# Reading a Helix Against a Thioredoxin-like Surface

## The target and its site

The target is a thioredoxin-like fold domain-containing protein from an unclassified *Hyphomicrobium*; many proteins with this fold take part in thiol and disulfide chemistry.

Target sequence: MALSIAPVRALVDLETSALPDSRLEVLVVEIDNCIYCGLFRRDVAPTYTTSPRAKSAPMRFVDINAPDVDRLALQAPIDTIPTVLVVENGREVGRIAGYVGPEIFFHSLSQILPDRGP

The binder is a small helical protein of 93 residues.

Starting binder sequence: GRSAREELEELRREAGREFPGLAGLSIREIAAAAEGDSHAKFYLKRALRAIIERHGDESDELREIRREARKKPSLSFREVRAFLAAAEEALAQ

The two are predicted to dock like this:
């Protein structure tokens, strides 16, 4: 009886290279008494929270002065409020600085997190 | 160029103009007073980033603070307080 031990390694390699378990977050950096932060929460958050994308990239709100923001690996200083950060495992992979409306926000977000479906 | 003393004095005056509750305070007093004001904290973090870069070699303590600040692009407010305290002490000598 011949013993063959290929191809378990090939399956493991495929699973390892294809693992889509990155931890994405959409962090909305805000500050108190911020008119545009309030508009963002009113205009964008309800729509985003019910979207399919929210499951893989949950939206959370964080104050600019929170220690959590200090621990992020940012690509640049945050100089505009609100600023939306797309974060993967604590590292910034994209940002949308400022808020001018939901249509521009969702368009900008799609450039950072492209739709995977048709 | 401008000395650390000159830049910090200008920062003190600008902070007082932007935030009336900070007017007339010393550098050390400004950090403590800003603790309860999110906008003042955000302003100080942005304003001090450039000063730390330009003047962080004026004492061993400031150099250490600049080294830590360079590990990321944004300052924490803890770093703001540390820099202002060290700068005030160095300038008093």

No one has measured binding here: the structures and the outcomes alike are computed by a prediction model.

What does the site offer? Mostly loops. Ile31, Ile64, Ile78 and Ile81 of the target make it greasy, Pro77 adds to that, and Asp32, Asp63, Asp70 and Asp79 make it acidic. The binder meets it with helix 3, from Ser38 to Arg49, and with the loop around Pro73 that joins helices 4 and 5. Each trial below alters the working design, meaning the best one so far.

## Position 42, in the middle of helix 3

What happens if Phe42 to Met, in helix 3, is paired with Pro73 to Gln, in the loop? The pair is predicted to weaken binding, and the working design stays as it is. Phe42 packs against target Ile31, Ile64, Ile78, Asp79 and Ile81; Met42 keeps only Ile31 and Ile81. Gln73 still reaches Leu74 and Ala76 but trades Pro77 for Gln75. Arg46 gains a hydrogen bond to the backbone of Asp79 as the pose shifts. A likely reason is that flexible Met fills the greasy site less well than an aromatic ring, though the loop change may share the blame.

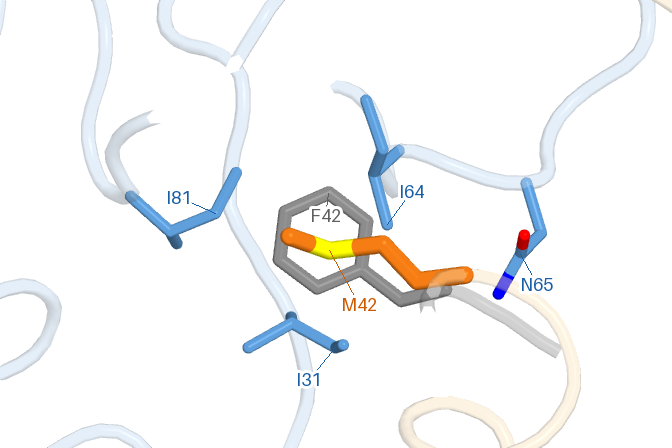
Phe42 to Met beside target Ile31, Ile64, Asn65 and Ile81, with the old side chain gray, the new one orange, the target's residues blue, and the old binder laid onto the new pose. Throughout, dashed lines are the polar contacts of just the one model drawn; the text goes by what most predictions agree on, which may be fewer bonds.

Could position 42 be small if the loop gained an aromatic residue? The changes are Phe42 to Ala and Lys72 to Tyr, and together they send computed binding down sharply. They are not kept. The model finds no pose it can trust, so new contacts cannot be read. Ala is far smaller than Phe and probably leaves the isoleucines poorly covered; Lys72 comes close only to Asp70, and its own share is unknown.

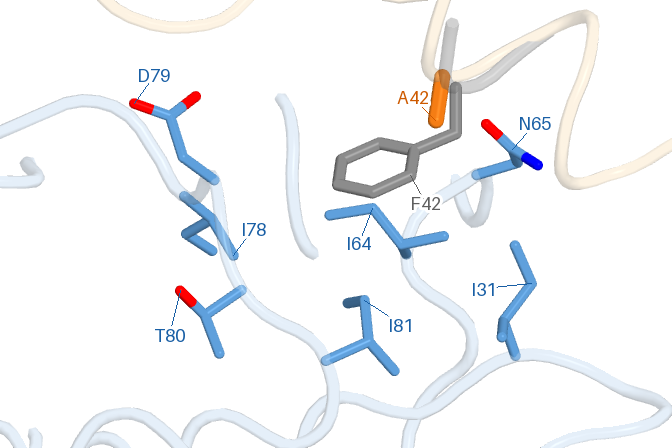
Phe42 to Ala, the variant laid onto the earlier design's pose, near target Ile31, Ile64, Asn65, Ile78, Asp79, Thr80 and Ile81.

And a larger aromatic residue? This trial joins Phe42 to Trp with His39 to Met, one turn earlier on helix 3. Predicted affinity falls steeply, and the working design is unchanged. In that design His39 packs on target Ile31 and hydrogen-bonds to the backbone of Asp32, a bond that Met's side chain cannot replace. Trp may also be too bulky for Phe's place, but without a reliable pose the two effects cannot be separated.

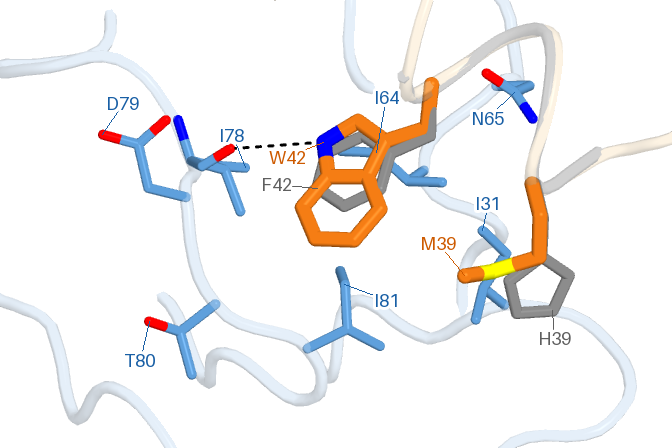
Phe42 to Trp and His39 to Met near target Ile31, Ile64, Asn65, Ile78, Asp79, Thr80 and Ile81.

Is any greasy side chain enough at 42? Phe42 to Leu is tried with Lys72 to Phe, and the modelled interface deteriorates badly. The pair is dropped. Leu is nonpolar but smaller than Phe and has no ring, which may matter among so many isoleucines. Once more the predicted pose is too uncertain to show which contacts survive, and the loop change may contribute.

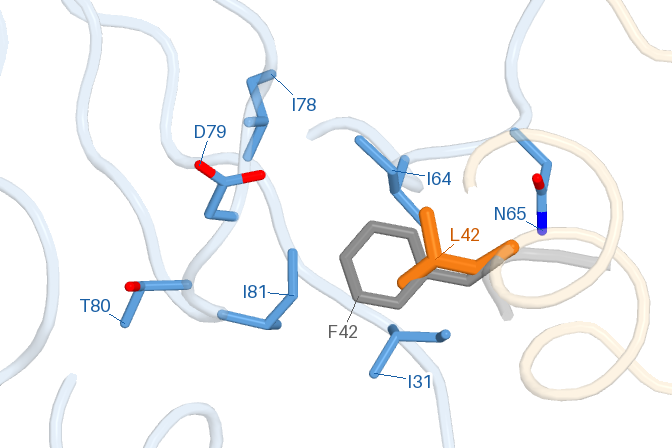
Phe42 to Leu near target Ile31, Ile64, Asn65, Ile78, Asp79, Thr80 and Ile81.

## Helix 3 and the neighboring loop

What does Lys45 contribute? Here Lys45 to Ala, in helix 3, comes with Lys72 to Arg, in the loop. The combination is computed to be strongly unfavorable, so the working design carries on. Lys45 hydrogen-bonds to target Asn65 and to the backbone of Ile64. Ala has no polar group in its side chain and can make neither bond, which probably hurts. No dependable pose emerges to confirm it.

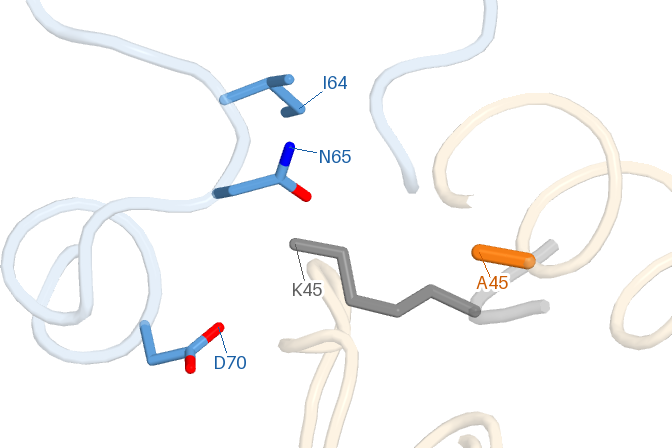
Lys45 to Ala near target Ile64, Asn65 and Asp70.

Suppose the ring at 42 stays but gains a hydroxyl: Phe42 to Tyr, alongside Leu75 to Asn in the loop. Computed binding goes down, and neither change is carried forward. Tyr42 still packs on target Ile31, Ile64 and Ile81, and it adds hydrogen bonds to the backbone of Ile78, Asp79 and Thr80. Asn75 now packs on Ile64, whereas Leu75 only comes near Asp70. Lys45, however, loses its bond to the backbone of Ile64. Placing a polar hydroxyl in a greasy setting may cost more than the new bonds return.

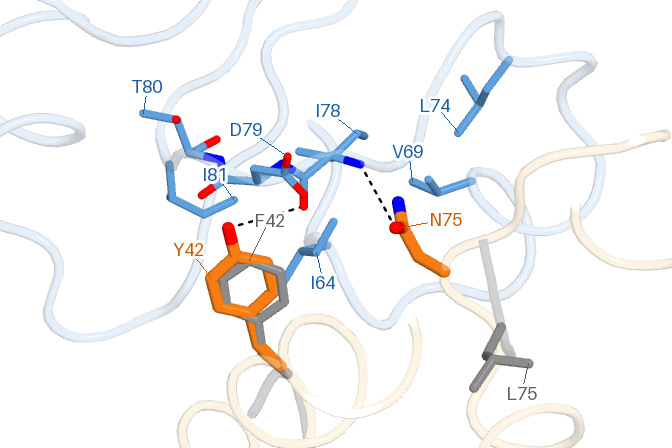
Phe42 to Tyr and Leu75 to Asn near target Ile64, Val69, Leu74, Ile78, Asp79, Thr80 and Ile81.

Can an acid stand in for His39? The trial combines His39 to Asp with Leu75 to Arg. Predicted affinity drops by a large margin, leaving the working design in place. His39 sits by target Ile31 and Asp32, so a negative side chain there probably meets repulsion from Asp32. The model gives no firm pose, and the part played by Arg75 stays open.

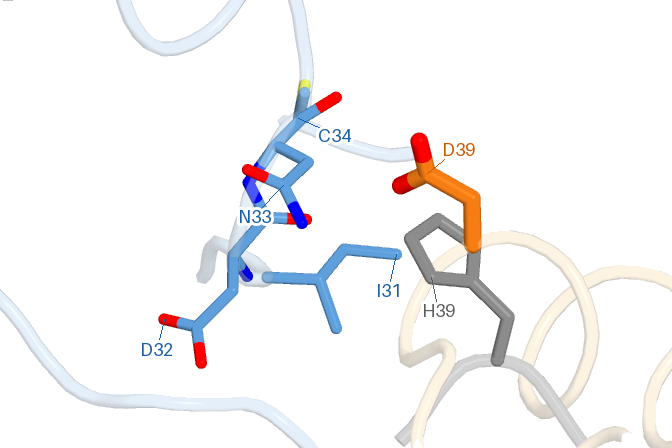
His39 to Asp near target Ile31, Asp32, Asn33 and Cys34.

Now leave the helix alone. What do Lys72 to Arg and Ser74 to Ala do in the loop? They are predicted to weaken binding, and the working design holds. Lys72 was only near target Asp70, and Ser74 only near Leu74, Ala76, Pro77 and Ile78; afterwards neither position keeps a steady contact. Arg preserves the positive charge, so charge alone does not explain the loss, and the contacts do not say which change matters more.

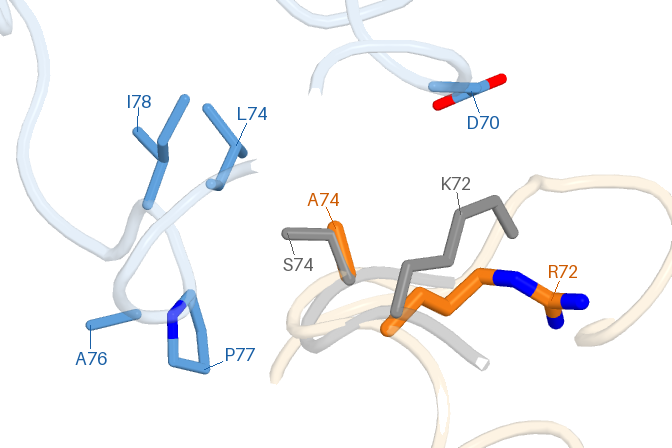
Lys72 to Arg and Ser74 to Ala near target Asp70, Leu74, Ala76, Pro77 and Ile78.

## The basic side chains of helix 3

Would a different base at 45 help, with a greasy residue at 49? The changes are Lys45 to Arg and Arg49 to Met, and the modelled interface gets worse. They are not adopted. Arg45 keeps both of Lys45's hydrogen bonds and adds a salt bridge with target Asp70. Met49, though, loses Arg49's packing on Pro77, while Phe42 loses Ile78 and Pro73 loses Pro77. The lost packing may outweigh the added salt bridge.

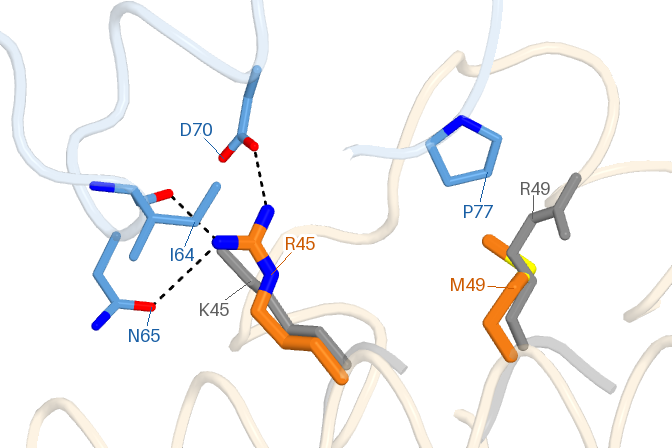
Lys45 to Arg and Arg49 to Met near target Ile64, Asn65, Asp70 and Pro77.

What if the same Lys45 to Arg is joined by Phe42 to His? This pair, too, is computed to be unfavorable, and it is left behind. Arg45 again keeps its hydrogen bonds and gains the salt bridge with Asp70, and Arg46 forms one with Asp79. His42 retains Ile31, Ile64 and Ile81 but gives up Ile78 and Asp79. His is aromatic yet smaller and more polar than Phe, a plausible reason for the fall.

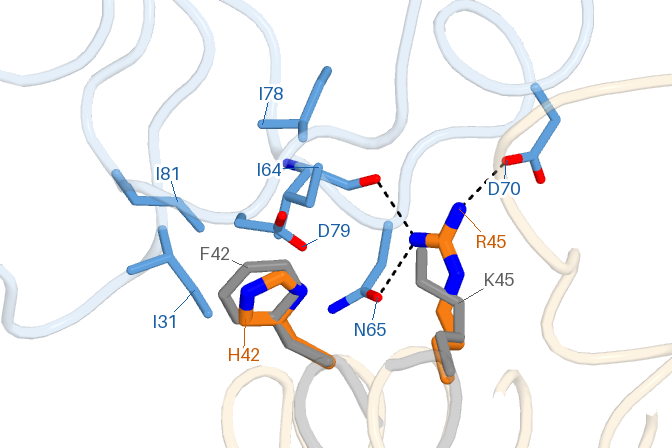
Phe42 to His and Lys45 to Arg near target Ile31, Ile64, Asn65, Asp70, Ile78, Asp79 and Ile81.

## Positions on and off the contact surface

Can residues that never touch the target matter? Ala23 to Glu, in a loop, and Ala69 to Ile, in helix 4, are made together. Computed binding goes up, and this pair becomes the working design. Neither position contacts the target before or after. Elsewhere, Ser74 gains a hydrogen bond to Asp70, while Phe42 loses Ile78 and Lys45 loses its bond to the backbone of Ile64. Such mixed contacts do not explain the gain; better support within the binder is possible but unproven.

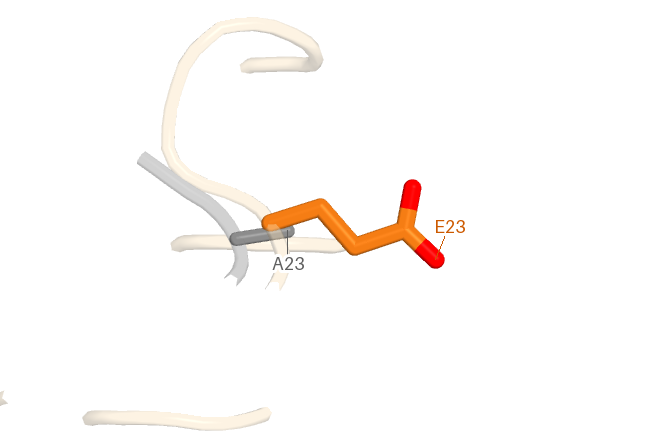
Ala23 to Glu, with no target residue close enough to be drawn.

Does Tyr at 42 fare differently in this new setting? Phe42 to Tyr returns, now with Pro73 to Ser. Predicted affinity falls heavily, and the working design is kept. Tyr42 holds every packing contact of Phe42, on Ile31, Ile64, Asp79 and Ile81, and hydrogen-bonds to the backbone of Ile78, Asp79 and Thr80. Ser73 bonds to the backbone of Leu72 and Leu74 but loses the packing on Ala76 and Pro77. Ser is smaller and more polar than Pro, which may add to the cost of Tyr's hydroxyl.

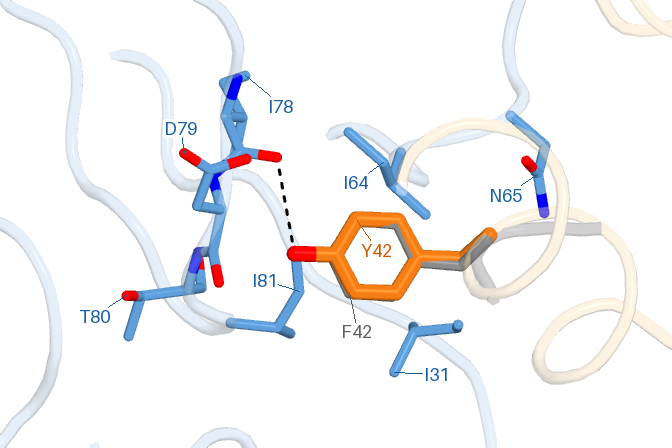
Phe42 to Tyr near target Ile31, Ile64, Asn65, Ile78, Asp79, Thr80 and Ile81.

What about Tyr43 to Phe, in helix 3, with Val80 to Thr, in helix 5? The two are predicted to strengthen binding, and they join the working design. Neither residue has a steady target contact, old or new, and no contact elsewhere is seen to change. The interface therefore offers no explanation, and the trial cannot say which change helps.

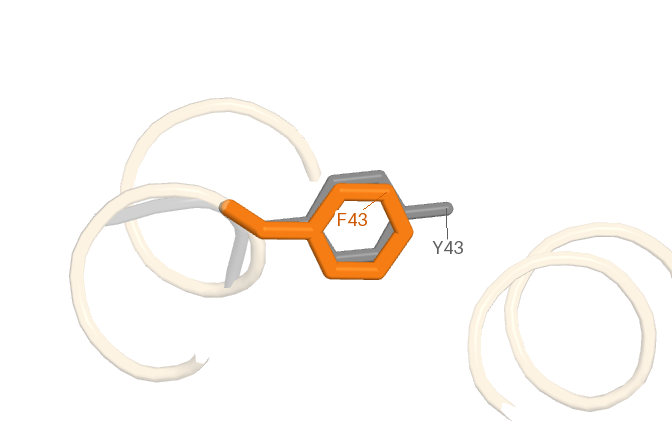
Tyr43 to Phe, with no target residue close enough to be drawn.

Could greasy, flexible side chains serve at both 39 and 42? The changes are His39 to Leu and Phe42 to Met. The modelled interface deteriorates severely, and the pair is rejected. Leu39 cannot hydrogen-bond to the backbone of Asp32 as His39 does, and Met42 has no aromatic ring. Either loss could contribute, but no trustworthy pose shows how.

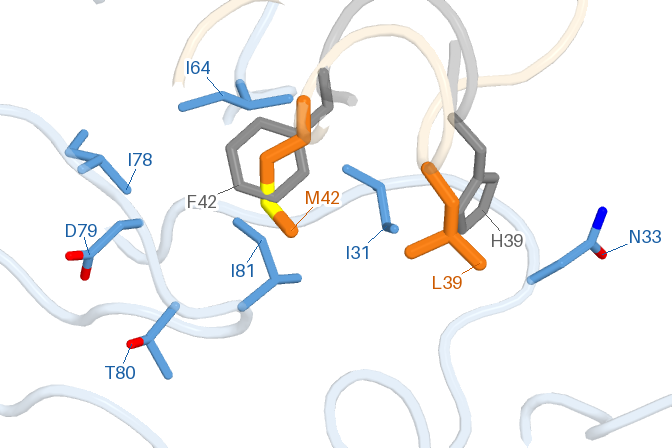
His39 to Leu and Phe42 to Met near target Ile31, Asn33, Ile64, Ile78, Asp79, Thr80 and Ile81.

## The two ends of the helix 3 face

How does the start of helix 3 take a negative charge? Ser38 to Asp is tried with Ser76 to Gly, in the loop. Computed binding goes down a great deal, and the working design stands. Asp38 still packs on target Ile31, and its backbone still hydrogen-bonds to Asn65. But it brings its charge close to Asp32 and Asp63, and that repulsion is the likely problem. Position 76 comes only near Asp70 in both versions.

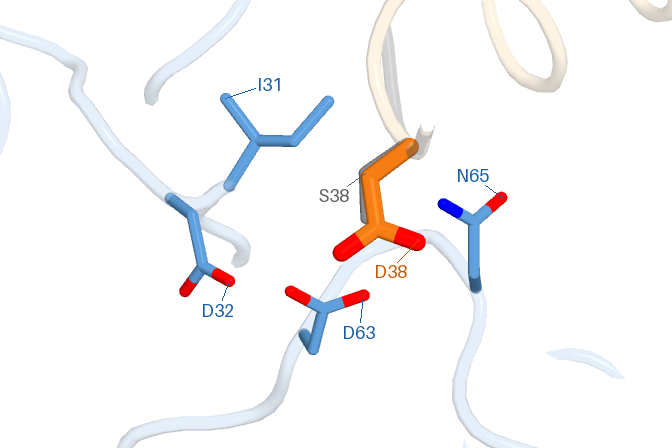
Ser38 to Asp near target Ile31, Asp32, Asp63 and Asn65, with the old binder laid onto the new pose.

And at the other end, are the arginines needed? Arg46 to Leu and Arg49 to Ala are together computed to be highly unfavorable, and they are not kept. Leu46 still packs on target Asp79, but Ala49 loses Pro77, and Ser74 loses both Val69 and its hydrogen bond to Asp70. Removing two positive charges beside an acidic site probably hurts, though the trial does not divide the effect between them.

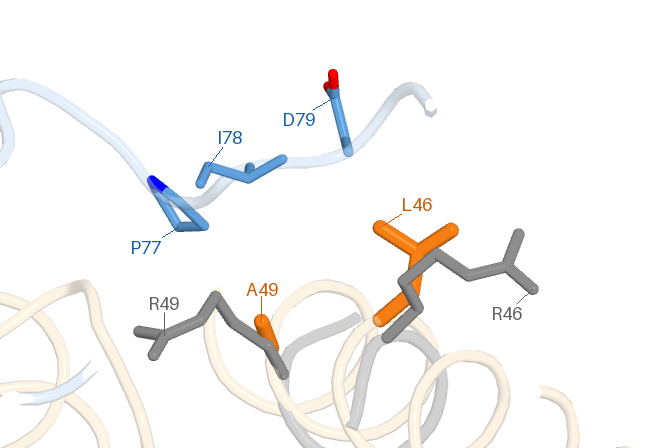
Arg46 to Leu and Arg49 to Ala near target Pro77, Ile78 and Asp79.

## What this target wants from a binder

The best design overall is the start plus Ala23 to Glu, Ala69 to Ile, Tyr43 to Phe and Val80 to Thr. Its predicted binding is far stronger than the start's, and its modelled interface is confident.

Final binder sequence: GRSAREELEELRREAGREFPGLEGLSIREIAAAAEGDSHAKFFLKRALRAIIERHGDESDELREIRREIRKKPSLSFRETRAFLAAAEEALAQ

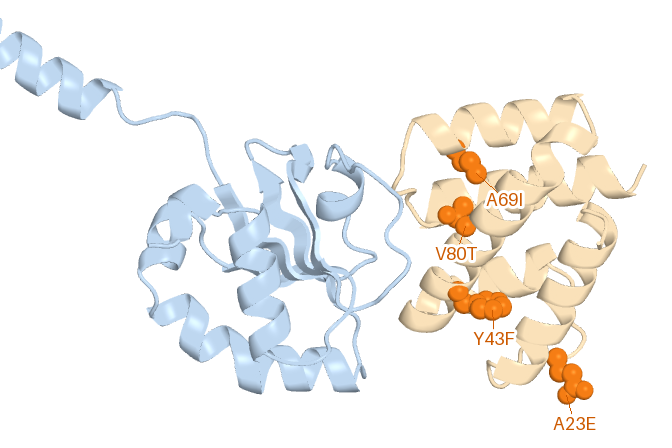
The whole final complex, with the target pale blue, the binder pale orange, and the side chains that differ from the start shown as orange spheres.

What do the predictions favor? At the center of helix 3, Phe42: a large, wholly nonpolar ring against Ile31, Ile64 and Ile81. Met, Ala, Trp, Leu, Tyr and His all appear in weaker designs, each time with a partner change, so the preference is consistent but never isolated. Tyr shows that extra hydrogen bonds need not bring a gain.

Around that ring, the predictions favor polar side chains that fit their neighbors. His39 both packs on Ile31 and bonds to the backbone of Asp32; Met, Leu and Asp all come with large losses. Ser38 is small and uncharged, and Asp there is best avoided near Asp32 and Asp63. Lys45 bonds to Asn65; Ala looks poor, while Arg keeps the bonds but remains unresolved because its partners changed too. Arg46 and Arg49 suit the acidic edge and Pro77, though their separate worth is unknown.

In the loop, Pro73 packs on Leu74, Ala76 and Pro77, and Ser74 reaches Val69 and Asp70. Replacements there go with losses, always in company. Finally, the only predicted gains come from positions that do not touch the target, a reason to look beyond the interface once its main contacts are in place.